# Mutating a nanobody against quinol monooxygenase YgiN

The target was quinol monooxygenase YgiN from Pseudomonadota: MIVIAGFYRFPVDQLEAVRPAMAKMIELSRAEPGCSHYAFSHDVVEPGLVRVSEAWQDEDALQAHATSAHMAEWRAASAAHGIHDRTITAYEVSGSRSL

The starting nanobody, numbered sequentially rather than by an antibody scheme, was: QVQLQESGGGLVQAGGSLRLSCAASGRTSSIQAMGWFRQAPGKEREFVAAVVWGSGSTYNADSVKGRFTISRDNAKNTVSLQMNSLKPEDTAVYYCAAQVTYDPYYDEFDYWGQGTQVTVSS

All structures and changes in binding described here were computed by a model, and none was measured.

1. The first design carried Tyr102Phe and Tyr106Phe in the nanobody's CDR3, and computed binding went down. Tyr102 had only grazed target Gln63 and Thr67, as Tyr106 had target Arg75. With both hydroxyls removed, the model could not place the nanobody reliably, which such faint contacts did not explain. The starting sequence remained the current lead.

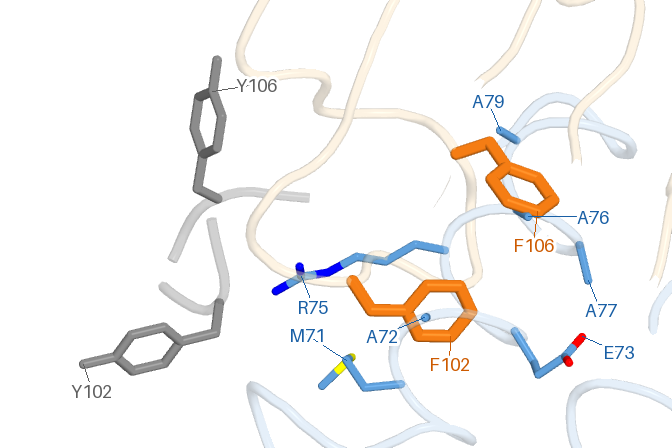
Tyr102Phe and Tyr106Phe laid onto the earlier pose near target Ala72, Arg75 and Ala76, with old side chains in gray, new ones in orange and target residues in blue. In every panel, a dashed line is a polar contact in that particular model; the text follows the consensus of the predictions, so the two can differ.

2. Tyr59Lys, in CDR2, was predicted to be damaging. Tyr59 had hydrogen-bonded to target Glu73 and rested against Ala76 and Ala77 in the same helical stretch. Lysine might have paired with the glutamate, but no dependable complex emerged, suggesting that a flexible, charged chain was a poor substitute for the ring and its hydroxyl.

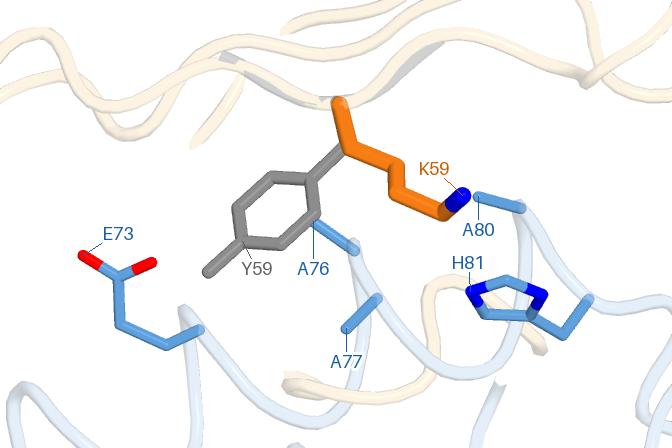
Tyr59Lys laid onto the earlier pose beside target Glu73, Ala76 and Ala77.

3. Tyr106Thr and Asp107Gly, in CDR3, were together predicted to boost binding. Gly107 gave up the aspartate's packing and salt bridge with target Arg86, while position 106 traded a glancing contact with target Arg75 for one with Arg86. New packing appeared elsewhere: nanobody Tyr59, Pro104 and Glu108 met target Ala80, Ala66 and Ile83, respectively. The smaller residues may have let the loop settle closer, though neither mutation was tested alone. This design became the current lead.

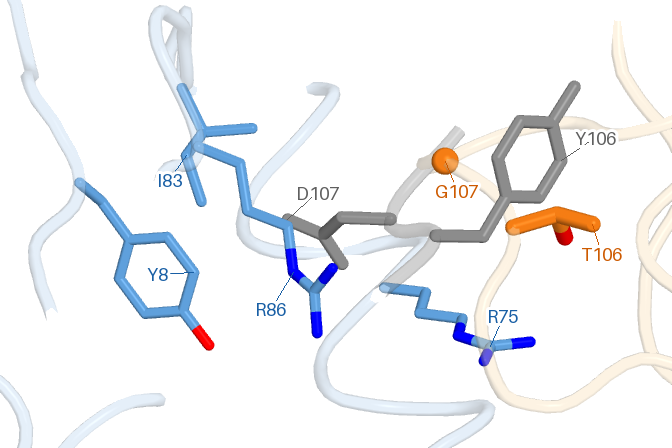
Tyr106Thr and Asp107Gly with target Tyr8, Arg75, Ile83 and Arg86.

4. With Tyr105His in CDR3, computed binding stayed about the same. Histidine lay against target Leu62 as tyrosine had, so either ring apparently served there. The contact between nanobody Glu108 and target Ile83 disappeared, and the mutation was not kept.

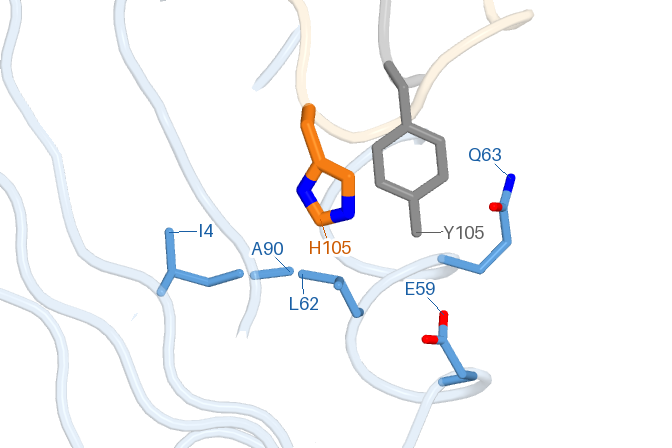
Tyr105His with target Leu62 and nearby Ile4, Glu59 and Gln63.

5. Ser55Tyr in CDR2 and Asp103Asn in CDR3 were predicted to be tolerated, with no clear gain. Position 55 exchanged its hydrogen bond to target Glu73 for packing against Ala69 and Glu73. Position 103, previously without a stable contact, gained a backbone hydrogen bond to target Arg75, while nanobody Glu108 left target Ile83. Gains and losses may have cancelled, and the current lead was unchanged.

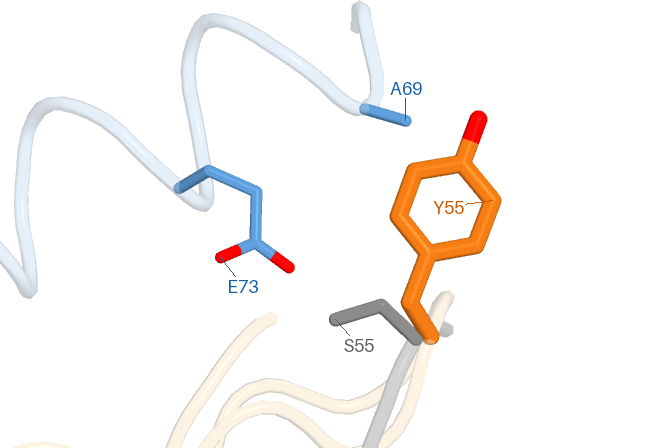
Ser55Tyr with target Ala69 and Glu73.

6. Combining Gln32Leu in CDR1 with Gln99Glu in CDR3 made the nanobody far less likely to bind, by the model. Gln32 had hydrogen-bonded to the backbone of target Thr67 and touched Ala72, while Gln99 had lain against target Arg75. The new binding geometry was uncertain. Leucine's side chain cannot form that hydrogen bond, a plausible cost, but the two mutations' effects could not be separated.

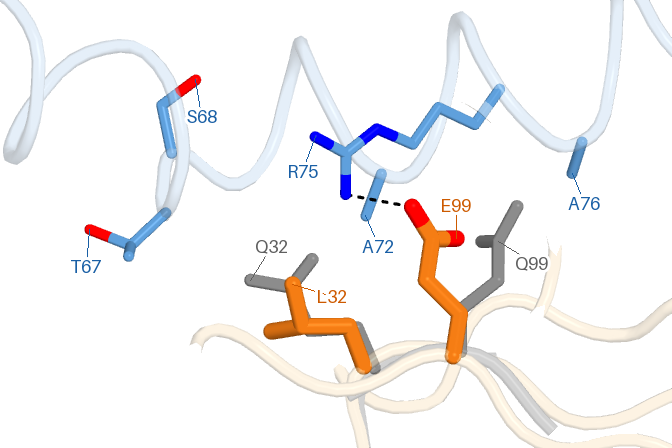
Gln32Leu and Gln99Glu with target Thr67, Ala72 and Arg75.

7. The CDR2 pair Ser57Arg and Tyr59Phe sent computed binding sharply down. Both original side chains had offered a hydroxyl to target Glu73, and the model found no convincing arrangement for their replacements. Losing these hydrogen bonds probably mattered, and the arginine may also have been too bulky.

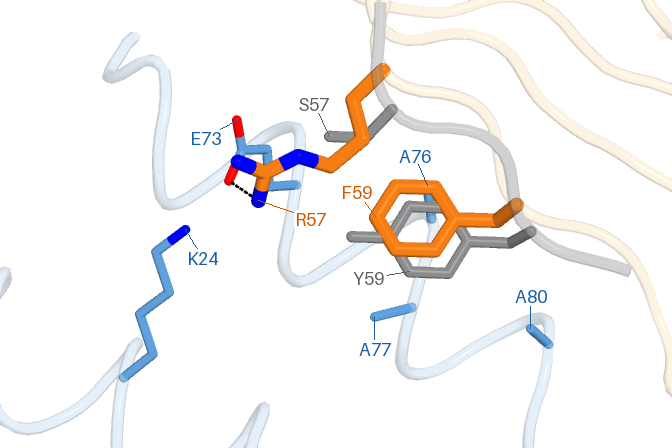
Ser57Arg and Tyr59Phe with target Lys24, Glu73, Ala76 and Ala77.

8. Gln32Glu on its own was inferior to the current lead by the score. Glutamate has nearly the shape of glutamine, but it is charged and cannot donate a hydrogen bond to the backbone of target Thr67. Either difference could have been responsible, and the modelled complex was too uncertain to tell.

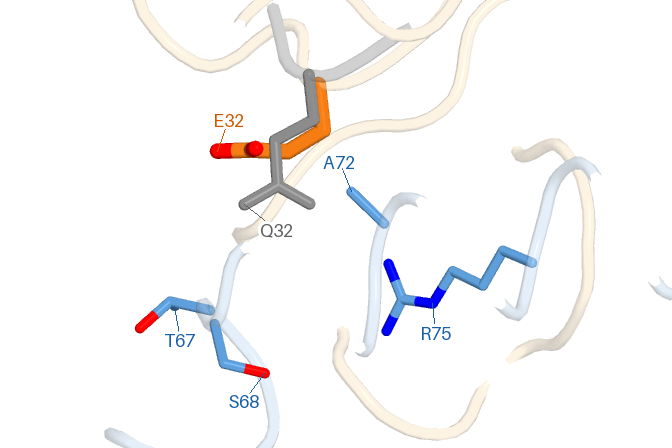
Gln32Glu with target Thr67, Ser68, Ala72 and Arg75.

9. Tyr59Ile was predicted to diminish binding greatly. In the current lead, the tyrosine spanned target Ala76, Ala77 and Ala80 while bonding to Glu73. Isoleucine is shorter, branched and nonpolar, so it presumably could not do both jobs, and the design had no trustworthy placement.

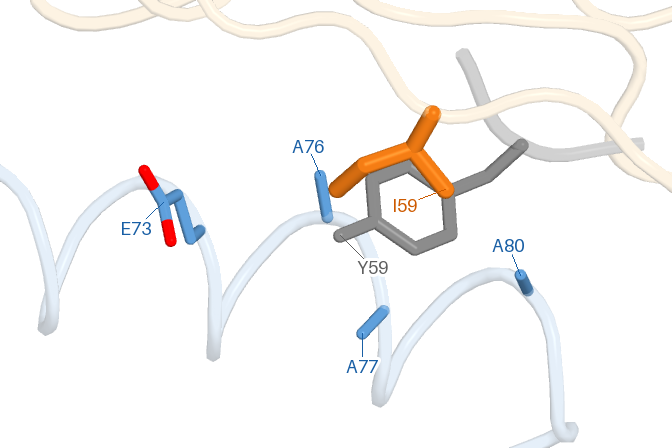
Tyr59Ile with target Glu73, Ala76, Ala77 and Ala80.

10. The design with Tyr59Leu was far inferior by the score. Leucine branches farther from the backbone than isoleucine, yet it too left the complex unresolved. Hydrophobicity toward the target's alanines seemed insufficient without a flat ring or a donor for Glu73.

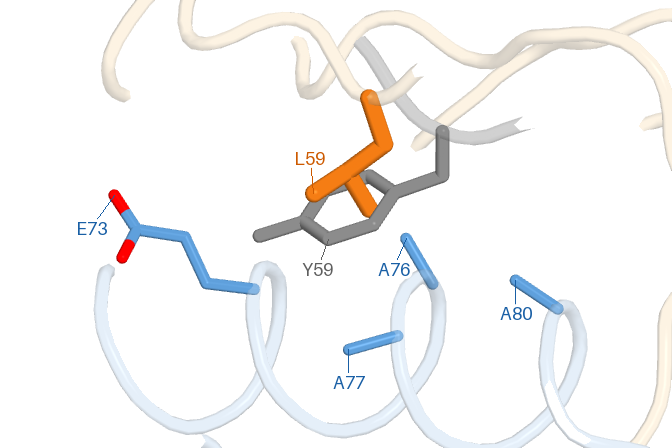
Tyr59Leu with target Glu73, Ala76, Ala77 and Ala80.

11. Ser55Asp was predicted to be severely damaging. The serine's hydroxyl had bonded to target Glu73, whereas aspartate would bring a negative charge next to that carboxylate. Repulsion was a likely cause, although the model gave no reliable structure in which to check it.

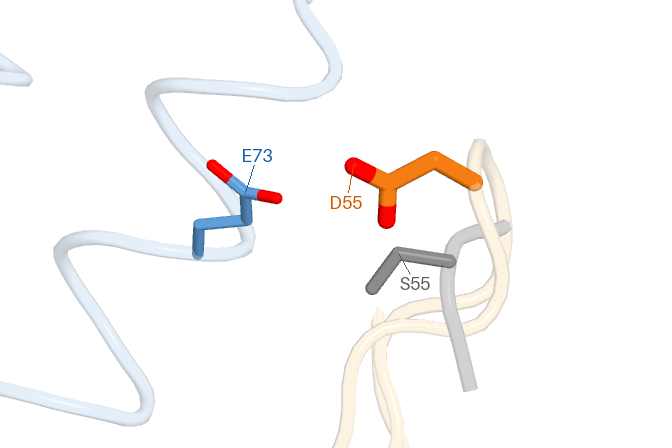
Ser55Asp with target Glu73.

12. When Gln32Leu was paired with Val52Lys in CDR2, computed binding fell steeply. Val52 had nestled against target Ala72 and Glu73, and Gln32 had bonded to the backbone of target Thr67. The new contacts could not be established. A long, charged lysine may have fitted the valine's space poorly, but Gln32Leu, also present in design 6, could have accounted for the loss.

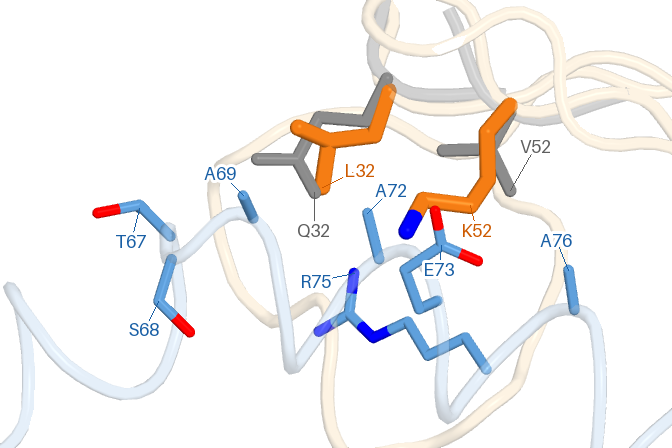
Val52Lys and Gln32Leu laid onto the earlier pose near target Thr67, Ala72 and Glu73.

13. Ala33Ile, in CDR1, was predicted to be advantageous. Alanine had made no lasting contact, whereas isoleucine reached target Ala72, Arg75 and Ala76, probably filling spare room against the helix. That appeared to outweigh the packing lost between nanobody Tyr59, Thr101 and Glu108 and target Ala80, Thr67 and Ile83, respectively. Ala33Ile joined Tyr106Thr and Asp107Gly in the current lead.

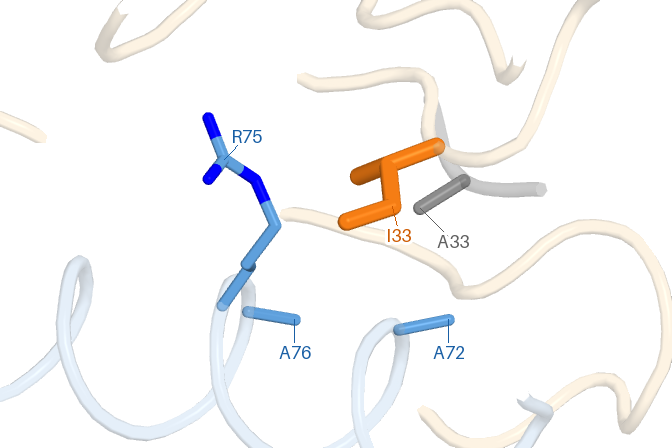
Ala33Ile with target Ala72, Arg75 and Ala76.

14. Ser55Arg left the nanobody much less likely to bind, by the model. A positive side chain might seem a natural partner for target Glu73, but the serine's hydrogen bond was lost and the arginine ended up near target Lys24, another positive charge. Together with Ser55Asp, this suggested that either charge met a repelling neighbour here, which the neutral tyrosine of design 5 avoided.

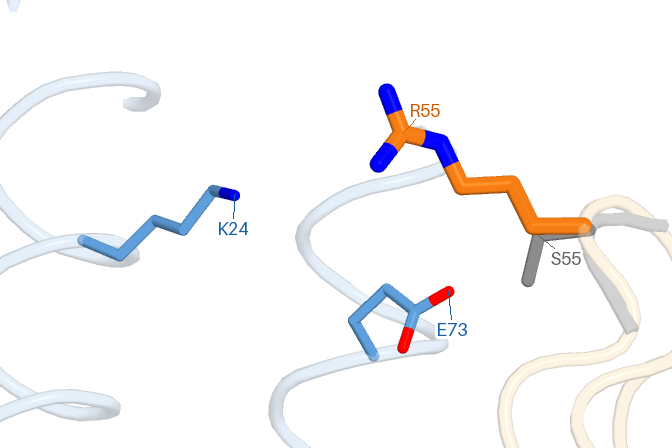
Ser55Arg with target Lys24 and Glu73.

15. Tyr59Leu, now tried alongside Ile33, was predicted to diminish binding heavily. Tyr59 had still been bonding to target Glu73 and covering Ala76 and Ala77, and the leucine design again lacked a credible binding mode. The added packing at nanobody position 33 evidently had not made the tyrosine dispensable.

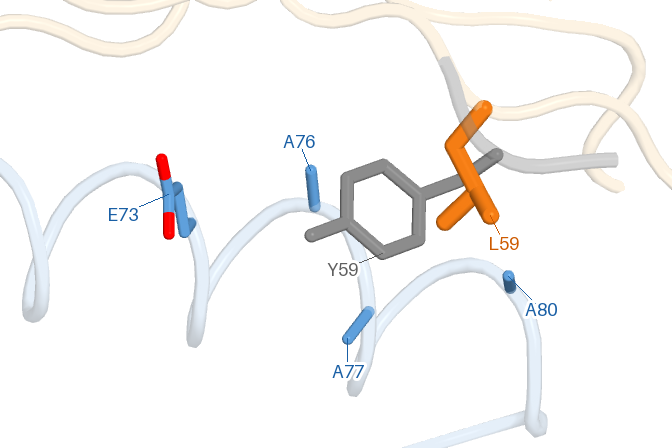
Tyr59Leu beside target Glu73, Ala76, Ala77 and Ala80.

16. With Val52Ile in CDR2 and Thr101Asn in CDR3, computed binding dropped far below that of the current lead. Val52 had sat against target Ala72 and Glu73, while Thr101 had only brushed target Thr67. The model could not settle on a new complex. Position 52 may have had little room to grow, consistent with design 12, but it was never mutated alone.

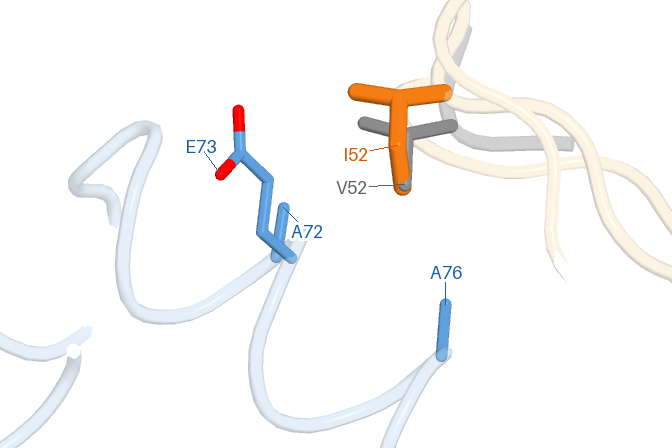
Val52Ile with target Ala72, Glu73 and Ala76.

17. Gln99Leu and Tyr105Phe, both in CDR3, gave a design that was superior by the score. In the current lead, Gln99 had both packed against and hydrogen-bonded to target Arg75, and leucine kept only the packing. Tyr105 had contacted target Leu62 and Arg86, with a hydrogen bond to His65 and a backbone hydrogen bond to Arg86; phenylalanine retained just Leu62. Nanobody Ile33 also lost touch with target Ala72. These losses did not explain the gain, though less polar side chains may have been cheaper to bury. Both mutations were carried forward.

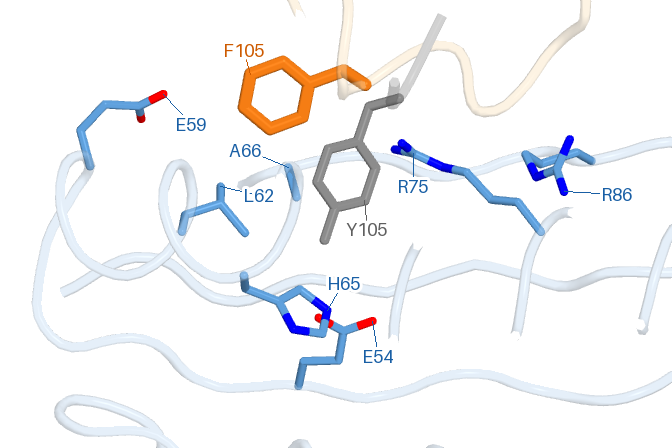
Tyr105Phe with target Leu62, His65, Arg75 and Arg86.

18. Tyr59Glu, together with Pro104Phe in CDR3, was predicted to be highly damaging. Glu59 lay along target Ala76, Ala77 and Ala80 but lacked the hydrogen bond to Glu73. Phe104 met target Ile4 and Leu62, giving up the proline's contact with Ala66 and backbone hydrogen bond to Arg75. An acid near target Glu73, a rearranged CDR3 or both could have been the cause.

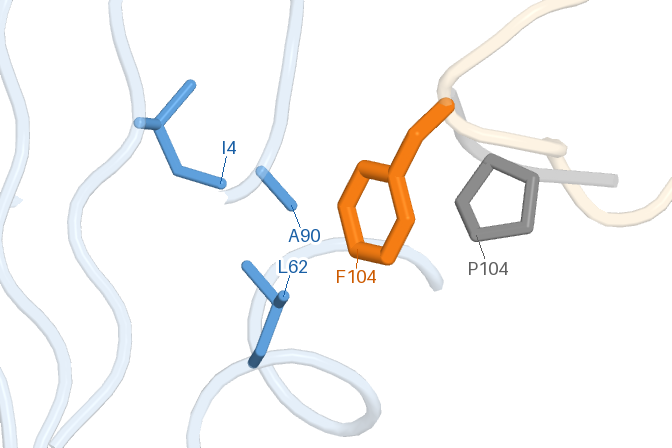
Pro104Phe, with the old nanobody laid onto the new pose, near target Ile4, Leu62 and Ala90.

19. With Tyr59His, computed binding went down. Histidine preserved the hydrogen bond to target Glu73 and the contacts with Ala76 and Ala77, but nanobody Pro104 came away from target Ala66. Reaching the glutamate with a shorter side chain may have shifted the fit, and the mutation was not kept.

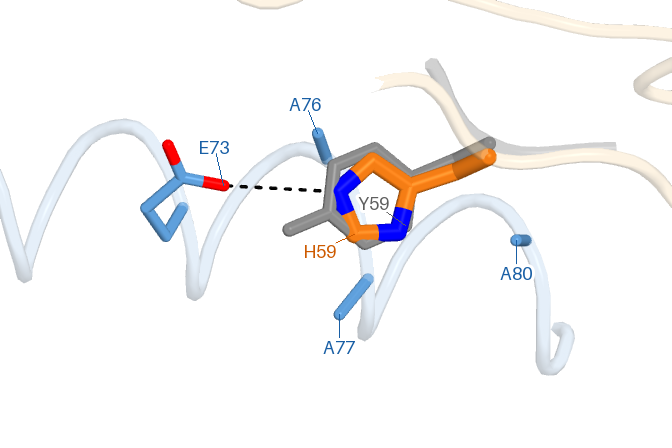
Tyr59His with target Glu73, Ala76, Ala77 and Ala80.

The best overall was design 17, which combined Ala33Ile, Gln99Leu, Tyr105Phe, Tyr106Thr and Asp107Gly. Its interface was modelled with confidence, and its computed binding was far above that of the starting nanobody.

Its sequence was: QVQLQESGGGLVQAGGSLRLSCAASGRTSSIQIMGWFRQAPGKEREFVAAVVWGSGSTYNADSVKGRFTISRDNAKNTVSLQMNSLKPEDTAVYYCAALVTYDPFTGEFDYWGQGTQVTVSS

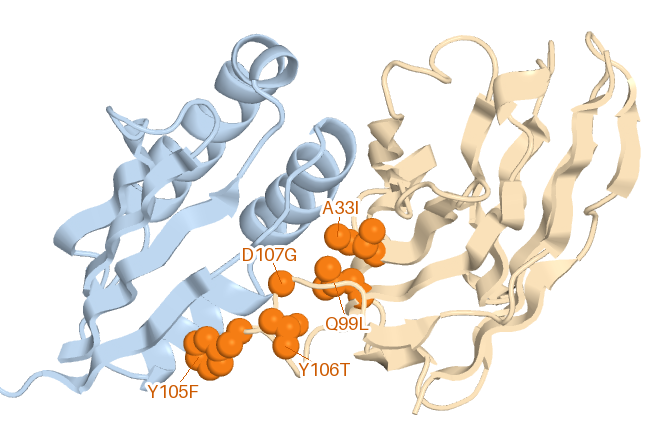
The whole final complex, with the target in pale blue, the nanobody in pale orange and side chains that differ from the start as orange spheres.

The predictions favored a binder that covered the target's alanine-rich helical surface from Ala72 to Ala80 and surrounded Glu73 with neutral hydrogen-bond donors. Nanobody Ser55, Ser57 and Tyr59 supplied those donors. Tyr59 also provided packing, and every design that replaced it was inferior by the score. Nonpolar nanobody side chains lined the same surface: Val52 at target Ala72 and Glu73, Ile33 at Arg75 and Ala76, Leu99 at Arg75, and framework Phe47 at Ala79 and Ala80. Of the retained mutations, only Ala33Ile had its predicted benefit isolated.

Elsewhere, the model preferred glutamine at nanobody position 32, which ended up hydrogen-bonded to target Arg75, while framework Asp62 bonded to target Gln14. In CDR3, the favored design held Pro104 against target Ala66, placed a ring at 105 against target Leu62, and had small residues at 106 and 107, even at the price of a salt bridge. The predictions argued against either charge at nanobody position 55, charged or aliphatic residues at 59, an acid at 32 and, less certainly, more bulk at 52 or 57.